Student: The target is a GntR C-terminal domain-containing protein from Streptomyces: MRSLFELRSCLEAQASQLAAVRGEPAVFAEFEDHFTRWHDLLRGPAVSDEQVSDYFALIRRFDEAVNKATDNSFLVDAMENLRVHVARVRRMAGHSQSRLEASASEHALIARAISRRDAALALHATHVHLHNSVEHFRHSWRPAERDAPEGQRTTTATETPR

The starting minibinder is: SEERENLILLLLFVAYVEGEDFEEVFEDFGLSEEEREYVKEKLKEKLENGEEEQFREAAASFL

In silico complex, binder last:
Amino acid sequence: MRSLFELRSCLEAQASQLAAVRGEPAVFAEFEDHFTRWHDLLRGPAVSDEQVSDYFALIRRFDEAVNKATDNSFLVDAMENLRVHVARVRRMAGHSQSRLEASASEHALIARAISRRDAALALHATHVHLHNSVEHFRHSWRPAERDAPEGQRTTTATETPR
Amino acid sequence: SEERENLILLLLFVAYVEGEDFEEVFEDFGLSEEEREYVKEKLKEKLENGEEEQFREAAASFL
């Protein structure tokens, strides 16, 4: 069984590459503008929960636009299942502003590559984005709880469902 | 692998918070009955140890 990150790397990079060949440049130029504005905002003060939800909605619209632009029903079908899982996980995300900032910069580059019909850059920019996602995931599971600062330990009251 | 196990745990955490059973995750990863029991116990242990913030930080990887 391959991990979700490996599947994302294969499917999303190909989708971005096809979108650069088949998509409407103006659509993706608009996404580049939106992600650039978010990147600028995220370099400033901490954003609200509502702003984070607005950013997630932008990513979702971007992912839908990329899929539509691929004009490949097999790839779209495979991506649909993946996207459901990604969206559910994304809703659980803490408000890591540094990760949000990096995400906005990464998506802006992908959108720019697609808008300029640069298929090679679209492919590689998507790979870089997903590599950064994997690196963040790896560092999230450090054995830091053995050395965690006092006061960061909390016990949830909820039980594991069956 | 450790990365595979951590991804399974994150997806189980998501199902747990949403009040859903774990069956879809078990089927997606093809877990044996032994593996299913192991990851359920591991999730329970991490929640009892107060590691919810680590799950939420791991989820931020998907941004």

Tutor: All structures and binding effects here come from computation, not measurement.

Student: Imagine the binder with just Leu7Glu. How does its affinity compare?

Tutor: It is predicted to be higher. In the binder's first helix, Leu7 rests against target Ser3 and Leu4. Glutamate keeps both contacts, reaches target Phe5 and Phe137, and hydrogen-bonds to Ser3 and the Leu4 backbone, so this spot seems to suit a hydrogen-bond acceptor. This mutant becomes the reference, the best design so far, on which further replacements are made.

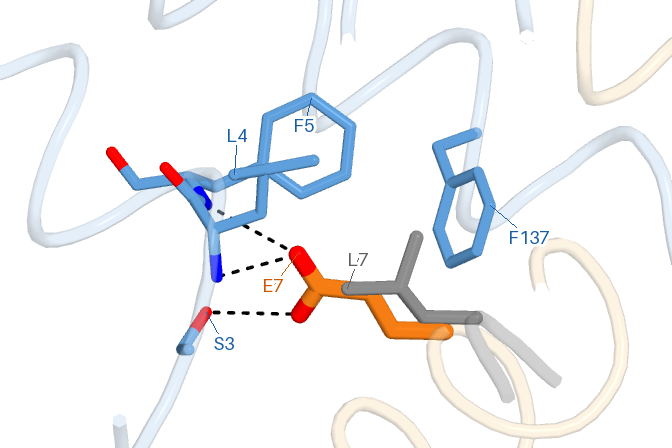
Leu7Glu beside target Ser3, Leu4, Phe5 and Phe137, with the old side chain gray, the new orange and target residues blue. Each close-up shows one of several predicted models, with close polar atoms joined by dashes; some don't hold up in repeat predictions, and the text doesn't count them.

Student: True or false: Glu7Ser + Glu57Asn + Leu63Gln costs some binding.

Tutor: True, predicted binding drops. Serine seems too short for Glu7's hydrogen bonds, and Asn57, in helix four, loses those to target Ser96 and His136. The terminal Gln63 puts a polar group against hydrophobic target Phe56 and Leu100. Any of these could be responsible.

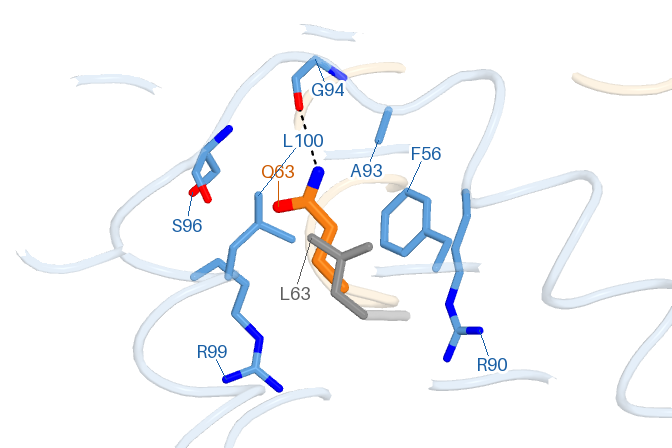
Leu63Gln near target Phe56, Arg99 and Leu100.

Student: Suppose we swap in Ala15Asp + Gln54Leu + Phe62Ile. Is that an upgrade?

Tutor: No, a predicted downgrade. Asp15 gains a salt bridge to target Arg88, but binder Glu20 loses its own. Position 54 only grazes the target either way. Ile62 loses phenylalanine's contacts with target Leu4, Arg8 and Phe137, perhaps leaving that pocket underfilled.

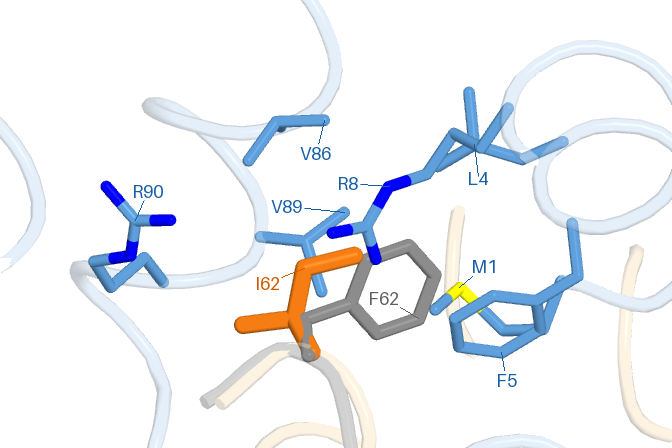
Phe62Ile among target Leu4, Phe5, Val86 and Val89.

Student: Does Asn6Ala + Glu7Asp + Glu57Gln weaken the interaction?

Tutor: Yes, greatly in the prediction, which yields no reliable arrangement of the complex. Alanine may give up Asn6's packing against target Phe137 and Trp141, and aspartate may fall short of Glu7's partners, but neither effect can be separated from that of Gln57.

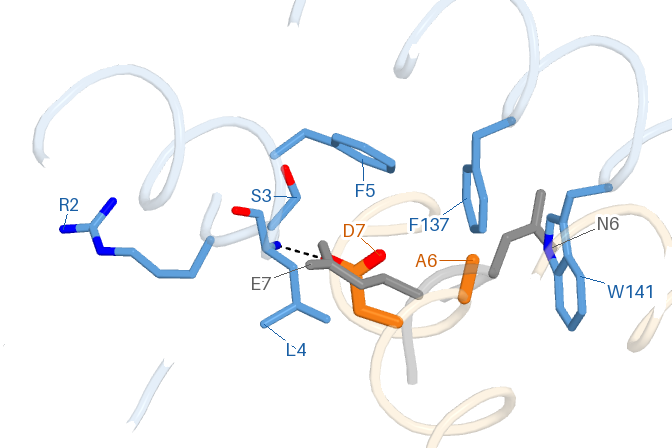
Glu7Asp and Asn6Ala near target Ser3, Leu4, Phe137 and Trp141.

Student: Would Phe29Thr be worth keeping?

Tutor: Not especially; computed binding barely changes. Phe29, in helix two, leans on target Met1, which threonine hardly reaches. That contact looks dispensable, and the reference stays.

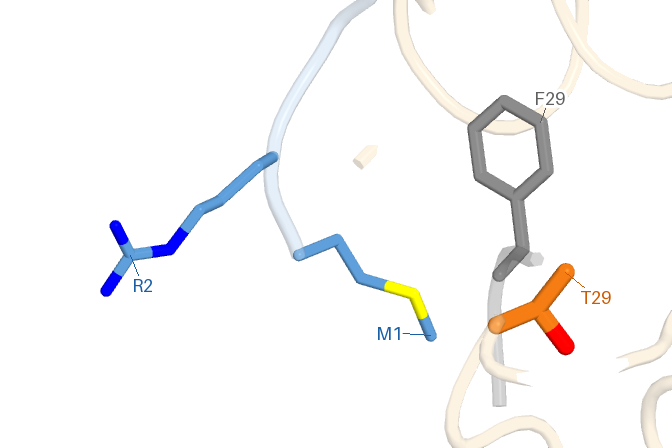
Phe29Thr beside target Met1 and Arg2.

Student: Picture the reference with Glu3Met + Lys42Arg. Where does its affinity land?

Tutor: Higher, by prediction, making this the new reference. Position 3, in helix one, trades a salt bridge with target Arg138 for packing against Phe5, Val134 and Phe137. Position 42, in helix three, has no lasting target contact before or after. Covering that hydrophobic patch is the likelier explanation, though the replacements come together.

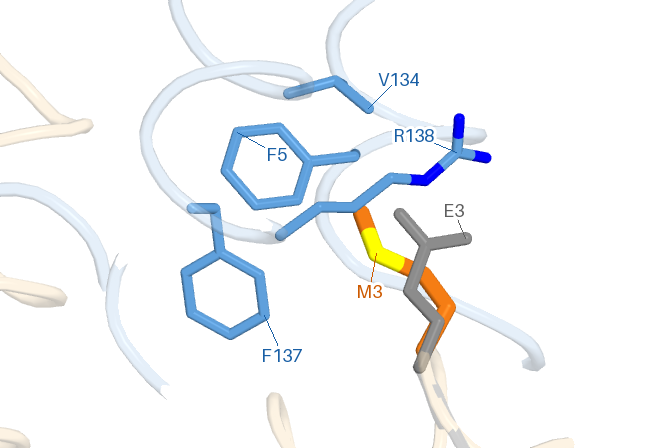
Glu3Met with target Phe5, Val134, Phe137 and Arg138.

Student: True or false: Phe62His sacrifices binding.

Tutor: True, and the predicted loss is large, with no trustworthy placement of the binder. Phe62, in helix four, nestles among target Leu4, Phe5, Val86, Val89 and Phe137. Histidine's smaller, polar ring is probably a poor match for such greasy surroundings.

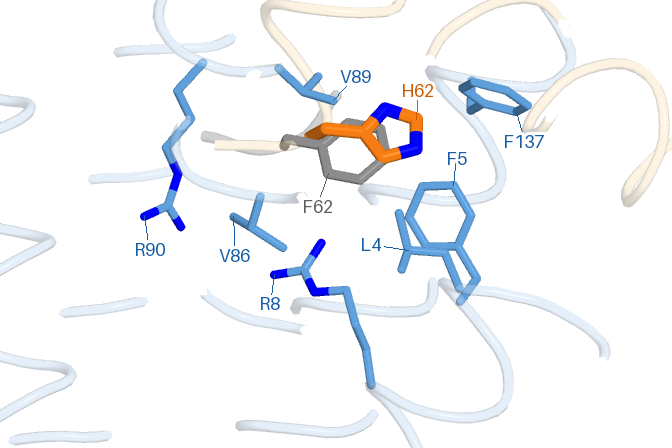
Phe62His laid onto the earlier pose, among target Leu4, Phe5, Val86, Val89 and Phe137.

Student: Suppose someone tries Arg4Tyr + Leu10Phe + Leu63Asn. An upgrade?

Tutor: No, a steep predicted downgrade, with a complex too uncertain to interpret. In the reference, Arg4 hydrogen-bonds to the backbone of target Arg2, Leu10 meets target Val89, Phe137 and Trp141, and Leu63 meets target Phe56, Arg99 and Leu100. A lost bond, extra bulk or added polarity could each hurt.

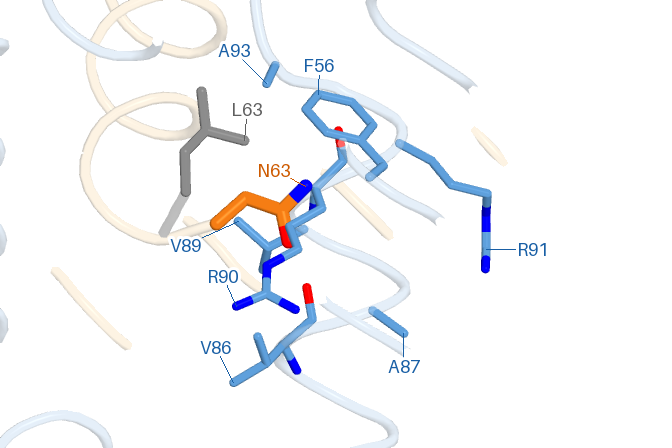
Leu63Asn overlaid on the earlier pose, near target Phe56 and Arg90.

Student: Does Arg4Ala + Glu7Leu + Glu18Lys loosen the interaction?

Tutor: Yes, modelled binding falls sharply, and no dependable structure emerges. The side chains at 4 and 7 can no longer hydrogen-bond. Glu18 pairs with target Arg88 and Arg91, which would presumably repel lysine.

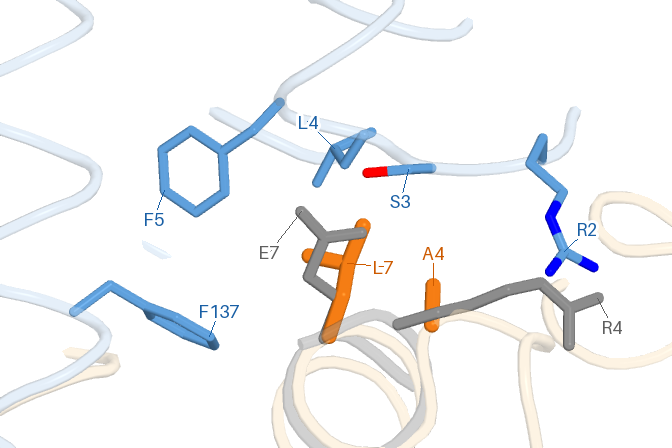
Glu7Leu and Arg4Ala overlaid on the earlier pose, beside target Arg2, Ser3, Leu4 and Phe5.

Student: If Glu24Gln + Glu57Asn + Leu63Ile is adopted, is it worth keeping?

Tutor: Yes, predicted binding improves, and this becomes the reference. Ile63 keeps leucine's hydrophobic packing while its backbone hydrogen bond moves from target Arg99 to Ser103. Binder Arg56 also regains a bond to the backbone of target Met92. Yet Gln24 drops a salt bridge to target Arg88, and Asn57 keeps only a backbone bond to target Ser140, so the contacts single out no cause.

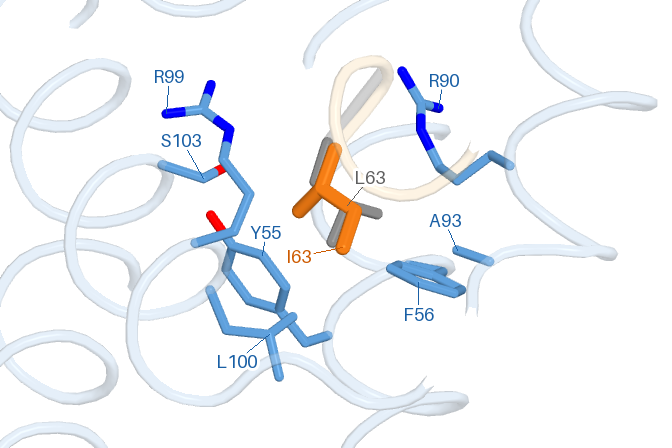
Leu63Ile among target Phe56, Arg99, Leu100 and Ser103.

Student: Imagine adding Phe29Tyr + Lys40Thr + Glu53Pro. How does affinity compare?

Tutor: It is expected to be comparable, so the reference stands. Either ring at 29 merely brushes the target's first residues, and positions 40 and 53 remain without stable target contacts.

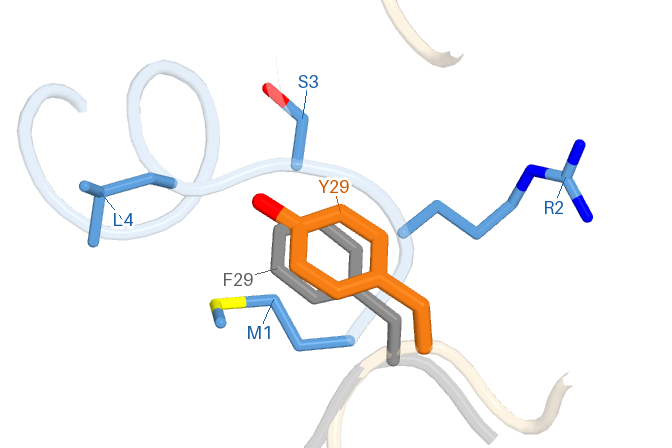
Phe29Tyr near target Met1, Arg2, Ser3 and Leu4.

Student: True or false: Asn6Gln costs binding.

Tutor: False; predicted binding is retained. Both amides lie against target Phe137 and Trp141, so the extra length seems tolerated without adding anything. The reference keeps Asn6.

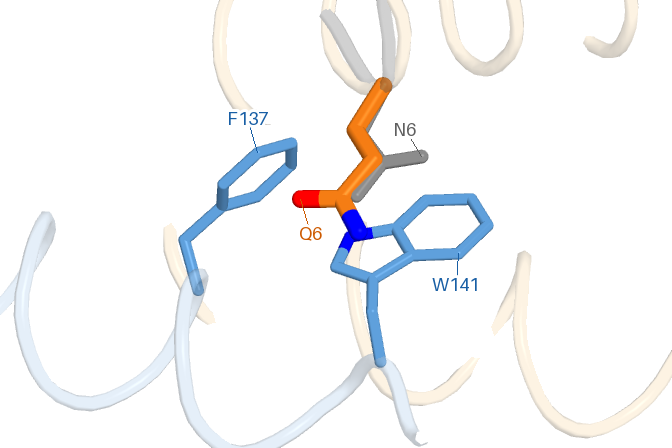
Asn6Gln beside target Phe137 and Trp141.

Student: Suppose we make it Asn6Gln + Asp21Ser. Is that an upgrade?

Tutor: No, more of a wash in the predictions, and it is not carried forward. Gln6 meets the same two rings, and loop position 21 has no regular target partner with either side chain.

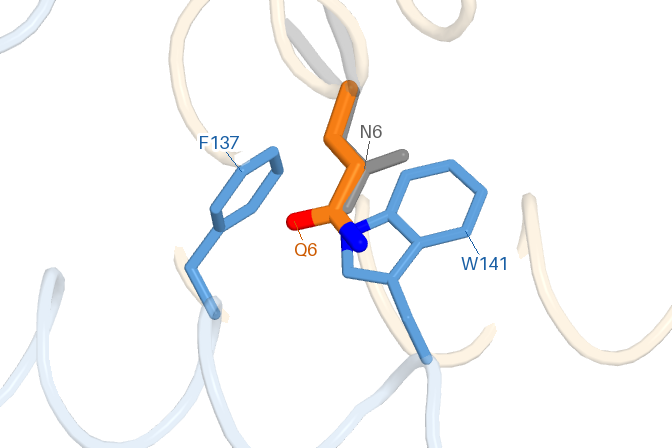
Asn6Gln in this double mutant, with target Phe137 and Trp141.

Student: Does Leu10Phe alone weaken the interaction?

Tutor: Yes, computed binding is far weaker. Leu10, in helix one, sits against target Val89. Phenylalanine also touches target Met1, Phe137 and Trp141, but binder Met3 loses target Phe5 and Val134, and binder Arg4 loses its hydrogen bond. The bulky ring may nudge the helix out of place, so more contact at one position need not mean a better fit.

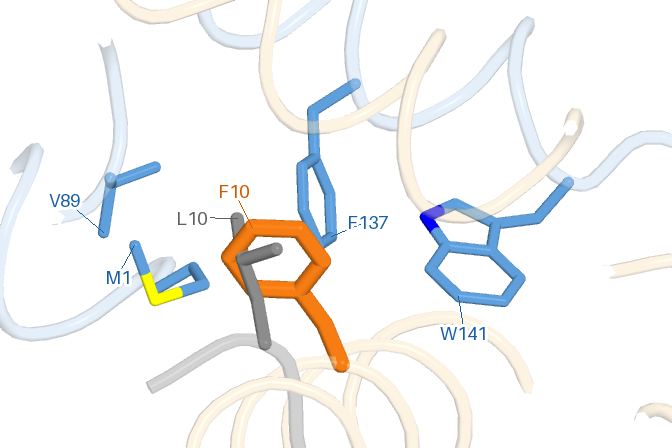
Leu10Phe among target Met1, Val89, Phe137 and Trp141.

Student: Would Met3Leu be worth adopting?

Tutor: Not especially; predicted binding hardly moves, and Met3 stays. Leucine keeps target Phe137 and exchanges Phe5 and Val134 for Arg138. Hydrophobic character may matter more here than the exact partners.

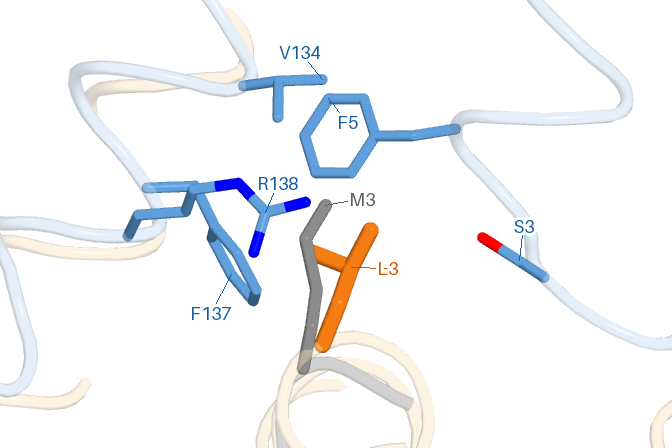
Met3Leu with target Phe5, Val134, Phe137 and Arg138.

Student: Consider a mutant differing only by Gln54Ile. How is its affinity?

Tutor: Roughly unchanged in the model. Glutamine skims target Trp141 and its neighbors, whereas isoleucine settles against that ring. This peripheral contact apparently adds little, and the reference holds.

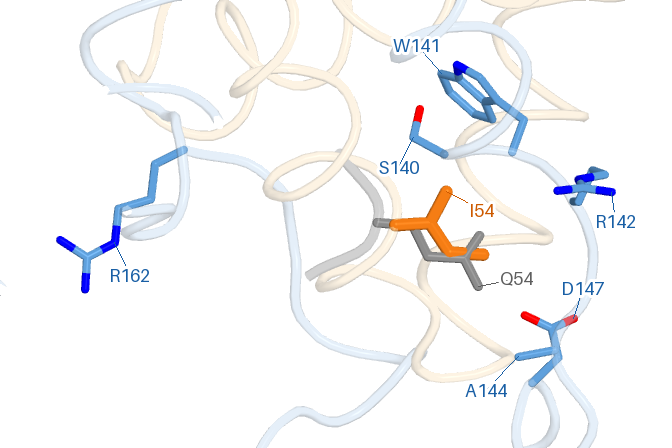
Gln54Ile near target Ser140, Trp141 and Arg142.

Student: True or false: Met3Glu + Asn6Gln + Asn57Glu gives up some binding.

Tutor: True, predicted binding declines. Glu3 recovers the salt bridge to target Arg138 but leaves the hydrophobic patch, while Glu57 shifts its backbone bond from target Ser140 to His136. Since Asn6Gln alone is neutral, suspicion falls on position 3, position 57 or both.

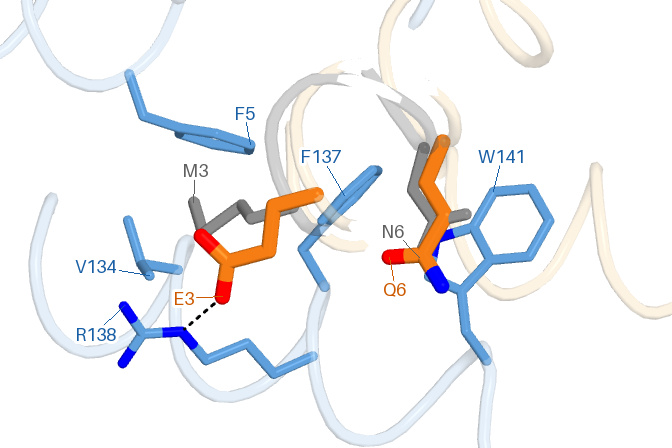
Met3Glu and Asn6Gln near target Phe5, Val134, Phe137, Arg138 and Trp141.

Student: Suppose Glu18Tyr goes in. An upgrade?

Tutor: No, a predicted tie, so Glu18 stays. Tyrosine gives up the salt bridges to target Arg88 and Arg91, but lies against Arg88 and Met92 and hydrogen-bonds to Arg91, which plausibly compensates.

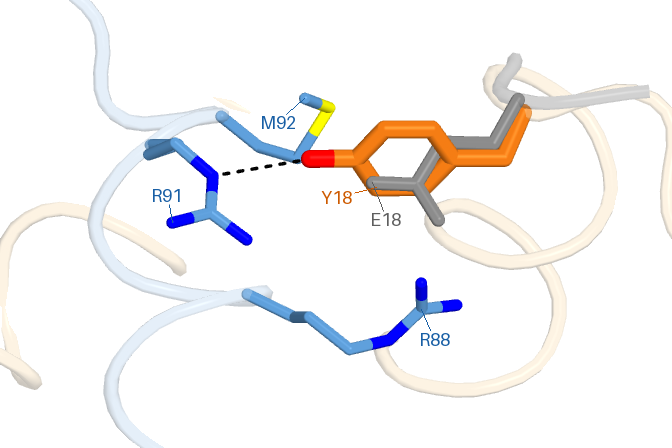
Glu18Tyr beside target Arg88, Arg91 and Met92.

Student: Which design comes out best overall?

Tutor: The one carrying Glu3Met + Leu7Glu + Glu24Gln + Lys42Arg + Glu57Asn + Leu63Ile. It is predicted to bind far better than the start, with a confidently modelled interface: SEMRENEILLLLFVAYVEGEDFEQVFEDFGLSEEEREYVKERLKEKLENGEEEQFRNAAASFI

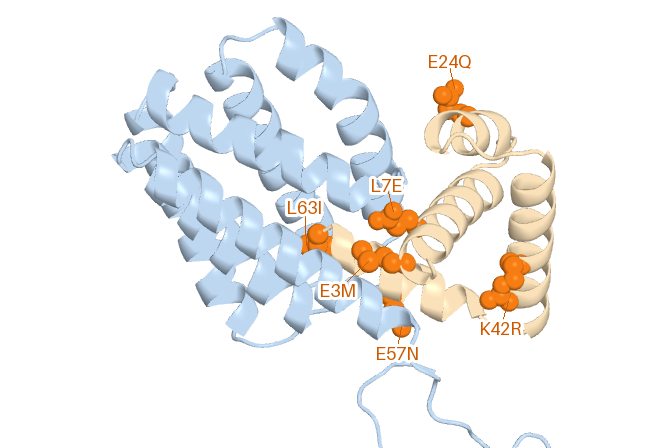
The final complex, with the target pale blue, the binder pale orange and side chains that differ from the start as orange spheres.

Student: So what does this target want from a binder?

Tutor: The predictions favor a hydrophobic interface carried by helices one and four, with well-placed polar groups. Single replacements give the clearest evidence: glutamate at 7 to hydrogen-bond with the target's N-terminal residues, leucine at 10 against target Val89, and phenylalanine at 62 in the hydrophobic pocket.

Less directly, they favor methionine or leucine at 3 against target Phe137, and isoleucine or leucine at 63 against target Phe56 and Leu100. At 18, either glutamate or tyrosine can engage target Arg88 and Arg91. Binder positions 29 and 54 look tolerant, and 6 accepts either amide.

They disfavor a bulky ring at 10 and a polar ring at 62. Judging only from combined replacements, it also seems best to avoid a shorter side chain at 7, a polar one at 63, a negative charge at 3 and a positive charge at 18.